# A nanobody against the Halanaerobium UPF0102 protein HSACCH_01210

Target sequence: MALHNKIGKLGEEIAVRYLKKEGYYIVERNYRNKFGEIDIIAAKKSCTVFVEVKSRSSENYLELAESLYQNQMHHIRRAAIYYFAEKNIHFNSIRFDLIALKIDPSARKIDKLKHFTNIID

Starting nanobody: EVQLVESGGGLVQAGGSLRLSCAASGFGFKNKNVNWYRQAPGKQRVVVASIMGGDYILYSNSVKGRFTISRDNAKNTVYLQMNSLKPEDTAVYYCARYVFTGGSFKLHWGQGTQVTVSS

Here is the predicted structure of the unmutated complex.
Amino acid sequence: MALHNKIGKLGEEIAVRYLKKEGYYIVERNYRNKFGEIDIIAAKKSCTVFVEVKSRSSENYLELAESLYQNQMHHIRRAAIYYFAEKNIHFNSIRFDLIALKIDPSARKIDKLKHFTNIID
Amino acid sequence: EVQLVESGGGLVQAGGSLRLSCAASGFGFKNKNVNWYRQAPGKQRVVVASIMGGDYILYSNSVKGRFTISRDNAKNTVYLQMNSLKPEDTAVYYCARYVFTGGSFKLHWGQGTQVTVSS
Repeated sequence: MALHNKIGKLGEEIAVRYLKKEGYYIVERNYRNKFGEIDIIAAKKSCTVFVEVKSRSSENYLELAESLYQNQMHHIRRAAIYYFAEKNIHFNSIRFDLIALKIDPSARKIDKLKHFTNIID
Repeated sequence: EVQLVESGGGLVQAGGSLRLSCAASGFGFKNKNVNWYRQAPGKQRVVVASIMGGDYILYSNSVKGRFTISRDNAKNTVYLQMNSLKPEDTAVYYCARYVFTGGSFKLHWGQGTQVTVSS
């Protein structure tokens, strides 16, 4: 089914436009290594920001955050650490963010964007 | 050593209010993700509120509008103000945070504080 792939691509594109509008520089998209995947790697000032993008039909953000911690956050964190080692980049300030997009499947559009900064300690 | 200590639980009539506190030692709550969980009799622990490092606040649907989470960095304490309490809110309430150890995130728990809401 191509619909969920189109929504995922639309969601990531919307997130990228949002981040650029908010003053972030997009370093890389869809980065993958042996530990996991990172949807967007962005930078603002001296902070590298690793961004996960999630599209959901509901606004149950607490459940989303809990599920991410239990199932994905360790992969994202490990992938981010490996990214710096692989790039041989001086380790400055890092941050992990979530962009949650509320979809309306009946209208085939994104209704709302929420940007949660610093979701991983 | 890292410790989380909950307080403020007790017995309250339906419709009443309680304020729970979670005090930290061994680390600071500033810019940290801190969650409140509850475990009703015979049920599993479930998250009910979160205050994130960016000071974003999230609630489960079951407590939204009735509970308020907040943080006082000077006192290194996170609060849960519980209003309009219902018997269904009866549970042990736990303060917790995810800590990365051994390659995964694991919850570090406080001891819990009992909240009992009578009819």

The site on the target combines a helical surface, from Y61 to R78, with a short strand, H115 to T117, and the tail that ends at D121. Numbering is sequential along each chain and follows no antibody scheme. All structures and outcomes here are computed, and none comes from an experiment.

Mutations are always in the binder. Each mutant is built on the best design so far, called the parent sequence, and compared with it.

## The CDR2 loop

Problem: Binder G53 only grazes target N118. What does G53P do?

Solution: The mutant comes out ahead in the prediction and becomes the parent sequence. P53 rests against target I119, I120 and D121. Binder G54 gains a backbone hydrogen bond with target N118, and binder K32 a salt bridge with target D121, while binder N33 loses hydrogen bonds. Proline may add nonpolar surface and steady the loop beside the tail.

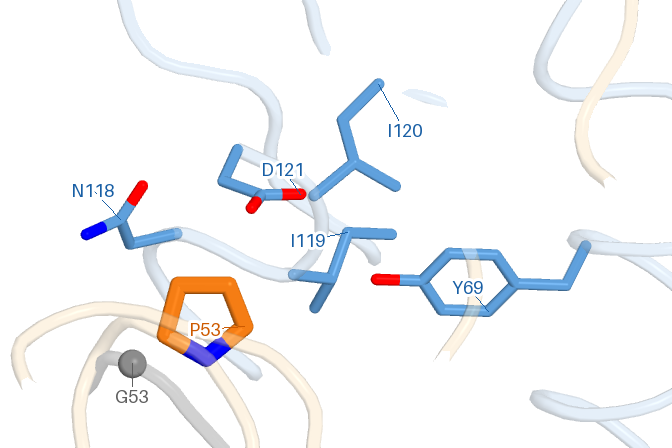
G53P beside target N118 to D121, with the old residue in gray, the new one in orange and the target's residues in blue. Throughout, dashed lines are the polar contacts of just the one model drawn; a bond that most other predictions lack is treated as absent in the text.

Problem: Binder D55 has no lasting contact with the target. Does D55G matter?

Solution: Predicted binding is stronger, and D55G is carried forward. G55 makes no lasting contact either, but binder M52 now meets target I119, and binder Y56 bonds to the backbone of target H115. The binder's K32 salt bridge is lost. Glycine may let the turn relax and so place its neighbors better.

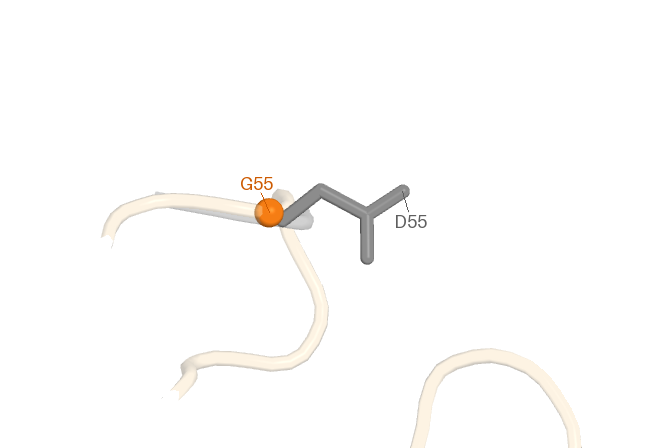
D55G, with no target residue near enough to draw.

## The CDRs across the helices and tail

Problem: Binder Y98 hydrogen-bonds to target E66 and lies against E66, Y69 and Q70, while binder G103 just brushes target H74 and R78. How does Y98L+G103D fare?

Solution: It scores far below the parent sequence, and the model cannot place it reliably. Losing the tyrosine's ring and hydroxyl is a plausible cause, but the added aspartate could also contribute.

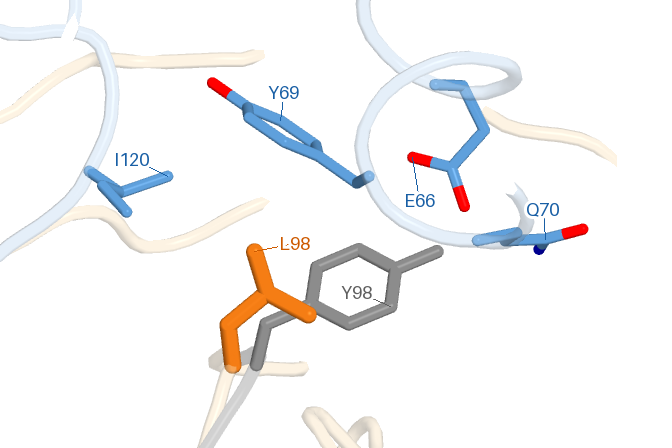
Y98L with target E66, Y69, Q70 and I120.

Problem: Binder P53 sits against target I119, I120 and D121. What follows from P53A?

Solution: The prediction is about level, and proline stays. A53 only skims target N118 and D121, and binder G54 loses its backbone bond. Binder N33, however, gains hydrogen bonds to target Y69 and the I119 backbone, which may compensate.

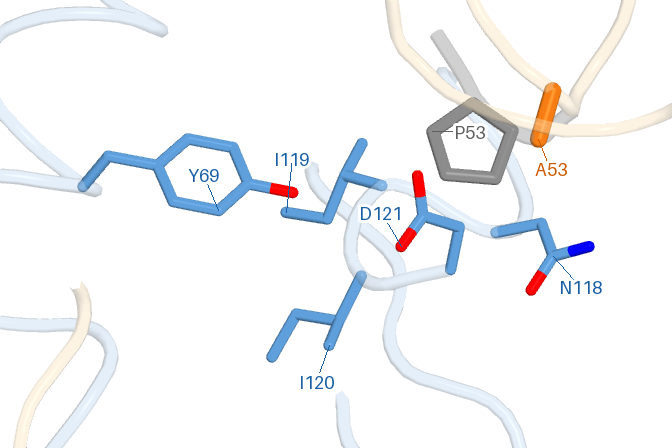
P53A with target Y69 and N118 to D121.

Problem: The backbone of binder N33, in CDR1, hydrogen-bonds to target D121. What is the effect of N33Y?

Solution: The mutant underperforms in silico. Y33 leans on target Y69, and binder N35 gains a hydrogen bond to target E66, but the salt bridge from binder R97 to target D121 disappears. The larger ring probably disturbs the arrangement around the tail.

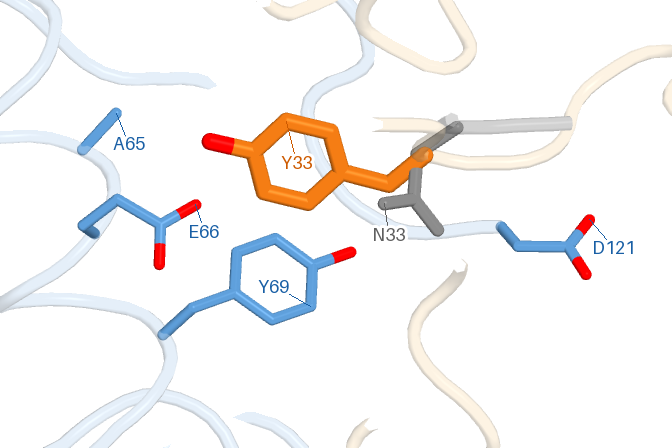
N33Y with target A65, E66, Y69 and D121.

## The CDR3 loop

Problem: Binder S104 touches target H74. How does S104L compare?

Solution: It scores about the same, so serine is kept. L104 touches the same histidine and nothing new, suggesting that the extra nonpolar bulk finds little to cover.

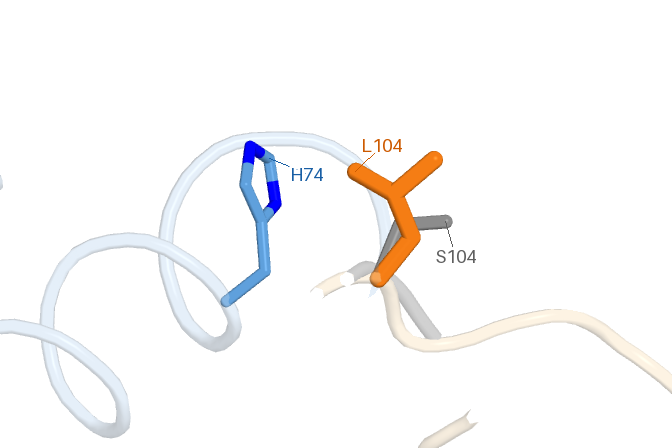
S104L beside target H74.

Problem: Binder R97 forms a salt bridge with target D121. What happens with R97Y?

Solution: By the model, this mutant is far less likely to bind, and no dependable arrangement of the complex emerges. D121 is the acidic end of the target chain, and a neutral tyrosine presumably cannot replace the arginine's positive charge there.

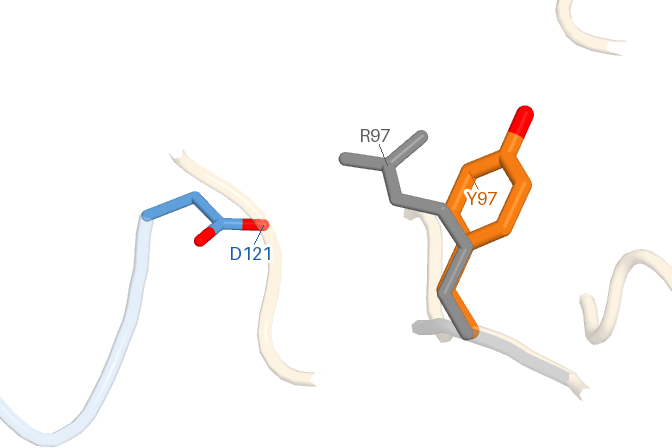
R97Y near target D121, with the mutant laid onto the parent's pose.

Problem: Binder R97 pairs with target D121, and binder F100 lies against target H74 and R77. Where does R97H+F100D land?

Solution: It comes out far behind in the prediction, with its position on the target uncertain. Histidine is shorter than arginine and mostly uncharged, while aspartate lacks phenylalanine's broad face. Either mutation, or both, could be responsible.

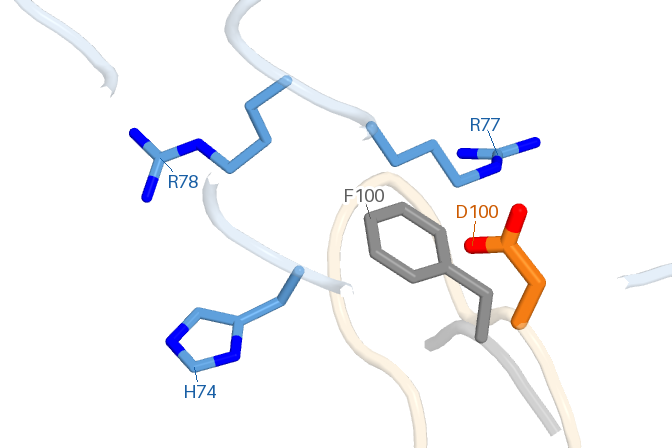
F100D near target H74, R77 and R78, overlaid on the parent's pose.

## CDR2 and CDR3 on either side of the tail

Problem: Binder P53 contacts target I119 to D121, and binder Y98 bonds to target E66 while touching Y69 and Q70. What does P53A+Y98G do?

Solution: Predicted binding is much weaker. A53 touches target I120, and G98 offers only a backbone hydrogen bond to target Y69. Although hydrogen bonds appear elsewhere, binder F105 loses contact with target R77 and I120. Since P53A alone changes little, removing the tyrosine is the likelier cause.

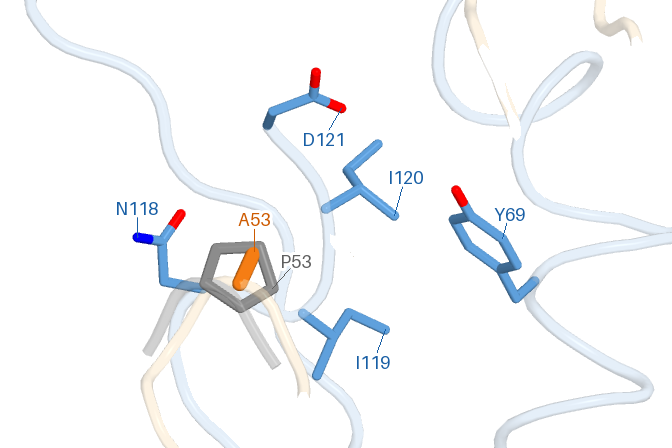
P53A in the double mutant, with target Y69 and N118 to D121.

Problem: Binder Y56 bonds to the backbone of target H115 and rests on F116 and T117. Binder F105 sits among target M73, H74, R77 and I120. How does Y56H+F105Y perform?

Solution: It outperforms the parent sequence in silico, and both mutations are carried forward. H56 still rests on target F116 and T117, but now hydrogen-bonds to the side chain and backbone of T117. Y105 keeps the phenylalanine's contacts and adds a hydrogen bond to the backbone of target D121. Binder Y98 also reaches target I120. Keeping rings while adding polar contacts may explain the gain, though neither mutation can be credited separately.

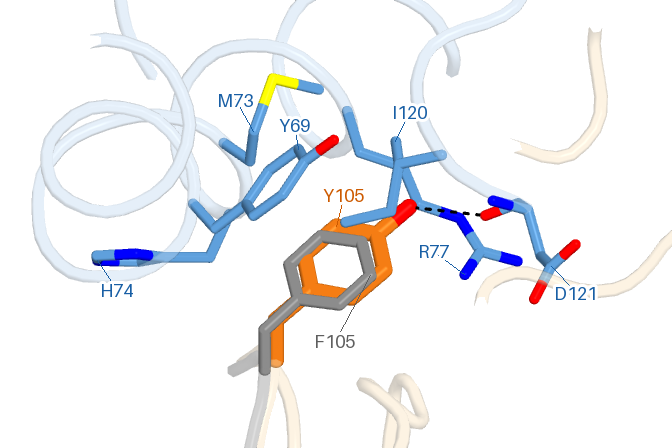
F105Y with target M73, H74, R77, I120 and D121.

Problem: Binder G54 and target N118 share a hydrogen bond between their backbones. What comes of G54Y?

Solution: The mutant scores far below the parent sequence. Y54 touches target N118, but the backbone bond is gone, as is the bond from binder Y105 to target D121. Glycine probably permits a loop shape that tyrosine cannot easily adopt.

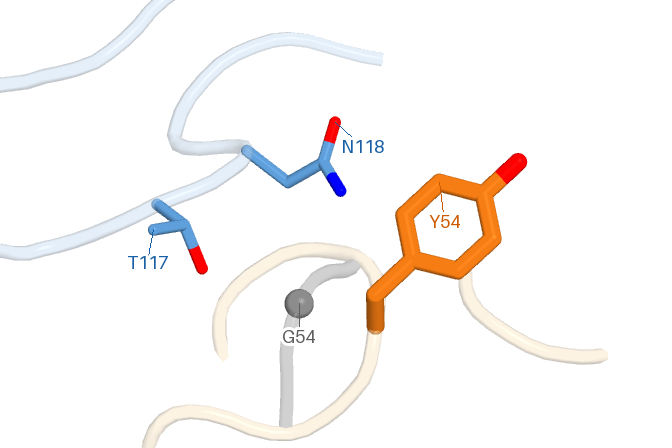
G54Y beside target T117 and N118.

## The helical face

Problem: Binder Y98 hydrogen-bonds to target E66 and also contacts Y69, Q70 and I120. How does Y98N fare?

Solution: Predicted binding is far weaker, and the model finds no convincing placement. Asparagine can form hydrogen bonds, but it is probably too short to reach target E66 while filling the ring's space.

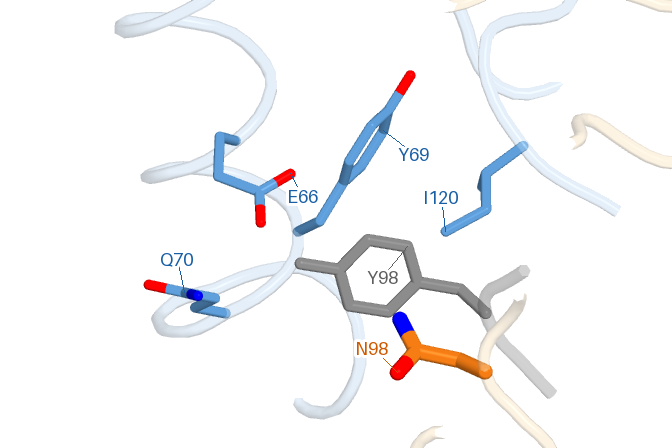
Y98N near target E66, Y69, Q70 and I120, overlaid on the parent's pose.

Problem: Binder P53 now lies along target N118 to I120, and binder Y98 spans target E66, Y69, Q70 and I120. What is the result of P53A+Y98I?

Solution: It underperforms badly in silico and has no reliable pose. The earlier tolerance of P53A casts suspicion on Y98I, although this pair alone cannot settle the matter.

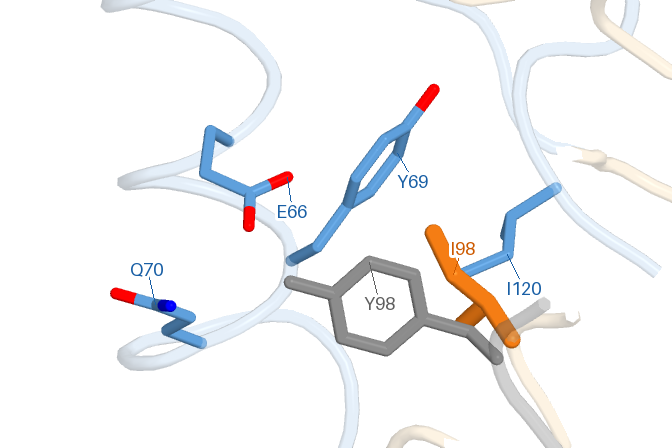
Y98I from the double mutant, laid onto the parent's pose near target E66, Y69, Q70 and I120.

Problem: With binder P53 left in place, what does Y98I do to a design whose tyrosine meets target E66, Y69, Q70 and I120?

Solution: This mutant also falls far behind in the prediction and cannot be placed with confidence, so Y98I suffices for the loss. Neither a small polar side chain nor a branched nonpolar one substitutes, which suggests that the position needs tyrosine's reach, ring or hydroxyl, perhaps all together.

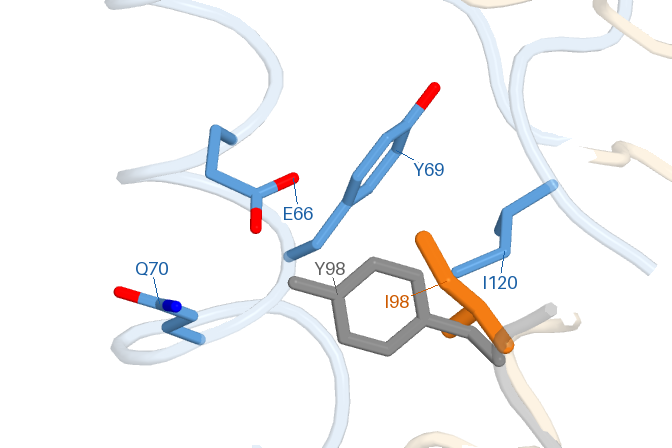
Y98I alone, laid onto the parent's pose near target E66, Y69, Q70 and I120.

Problem: Binder F100 rests on target H74 and R77. What changes with F100L?

Solution: The model rates it much less likely to bind. The nanobody shifts position, L100 finds no stable partner, and binder Y105 loses target H74. A flat aromatic ring probably suits the planar histidine and arginine groups better than leucine does.

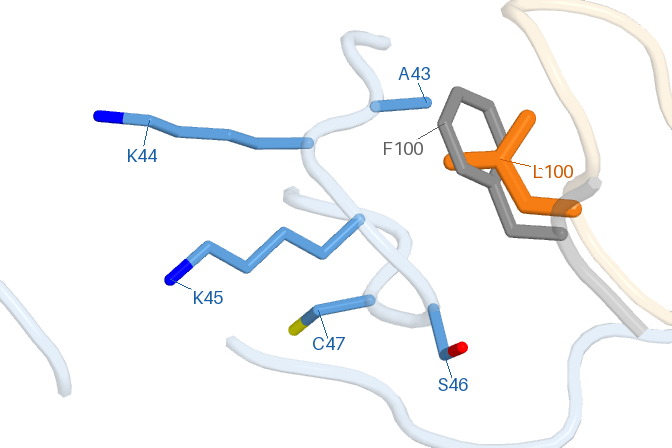
F100L with target A43 to C47, the parent laid onto the mutant's pose.

## Around the target's tail and adjoining helices

Problem: Binder M52, in CDR2, touches target F116 and I119. How does M52F compare?

Solution: It scores below the parent sequence. F52 keeps target I119 and reaches A65 and Y69, but leaves F116, and binder Y98 loses target I120. Flexible methionine may fit this nonpolar patch better, though the mixed gains and losses do not clearly explain the result.

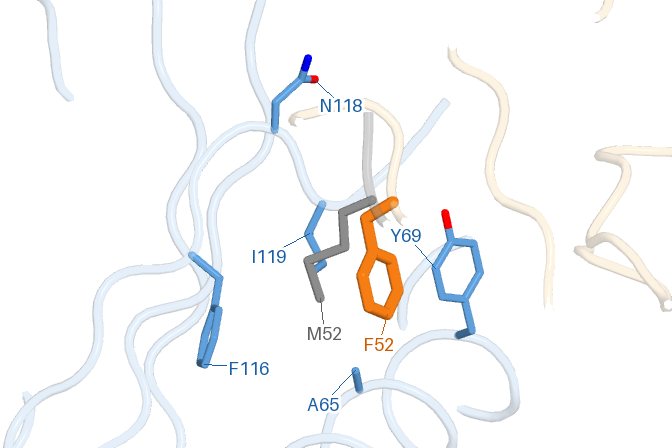
M52F with target A65, Y69, F116 and I119.

Problem: In the current parent sequence, binder N33 makes only glancing contact with target D121. What does N33Y do in this setting?

Solution: Predicted binding is much weaker. The nanobody moves, Y33 holds no lasting contact, and the salt bridge between binder R97 and target D121 is again lost. A residue with little contact of its own may still need to be small to accommodate its neighbors.

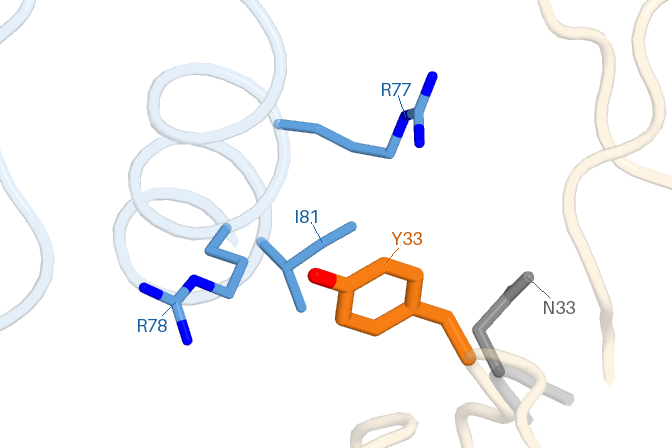
N33Y with target R77, R78 and I81, the parent laid onto the mutant's pose.

Problem: Binder F100 and Y105 both contact target H74 and R77, and Y105 also touches target M73 and I120 and bonds to the D121 backbone. How does F100Q+Y105F fare?

Solution: It comes out far behind in the prediction, without a trustworthy pose. The pair removes a ring at position 100 and a hydroxyl at 105. F100L makes the ring a reasonable suspect, but the effects are not separated here.

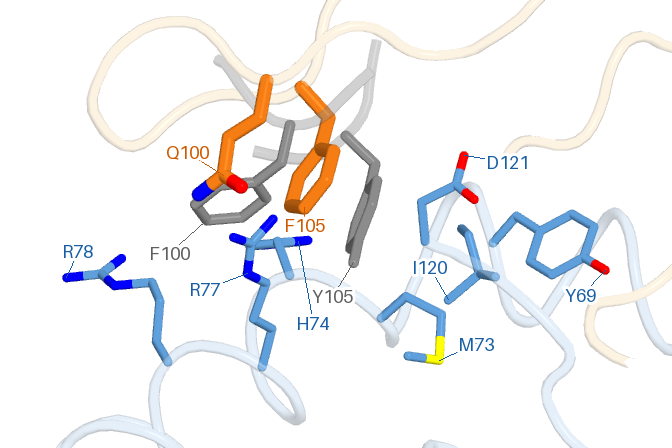
F100Q+Y105F near target M73, H74, R77, I120 and D121, overlaid on the parent's pose.

## The whole interface

The best design of the series carries G53P+D55G+Y56H+F105Y and scores far above the starting nanobody, with a confidently predicted interface.

Its sequence: EVQLVESGGGLVQAGGSLRLSCAASGFGFKNKNVNWYRQAPGKQRVVVASIMPGGHILYSNSVKGRFTISRDNAKNTVYLQMNSLKPEDTAVYYCARYVFTGGSYKLHWGQGTQVTVSS

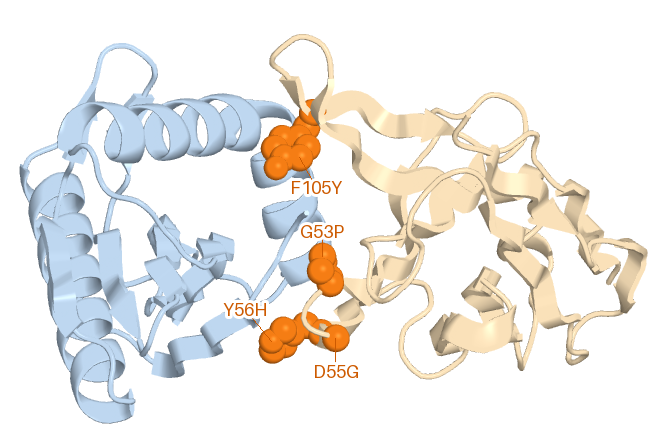
The whole complex, with the target in pale blue, the binder in pale orange and the side chains that differ from the start as orange spheres.

In CDR3, the predictions favor a positive R97 facing target D121, a tyrosine at 98 bonding to target E66, and aromatic rings at 100 and 105 against target H74 and R77. In CDR2, they favor flexible M52, a compact proline or alanine at 53, and glycines at 54 and 55. Binder H56 and Y105 are favored as a pair, hydrogen-bonding to the target's strand and tail, respectively. Framework residues Y37, V47, L58 and N61 complete the modelled interface, though no mutant tests them.

The predictions argue against removing the charge at binder position 97, replacing the rings at 98 or 100 with smaller side chains, or introducing bulky aromatics at 33, 52 or 54.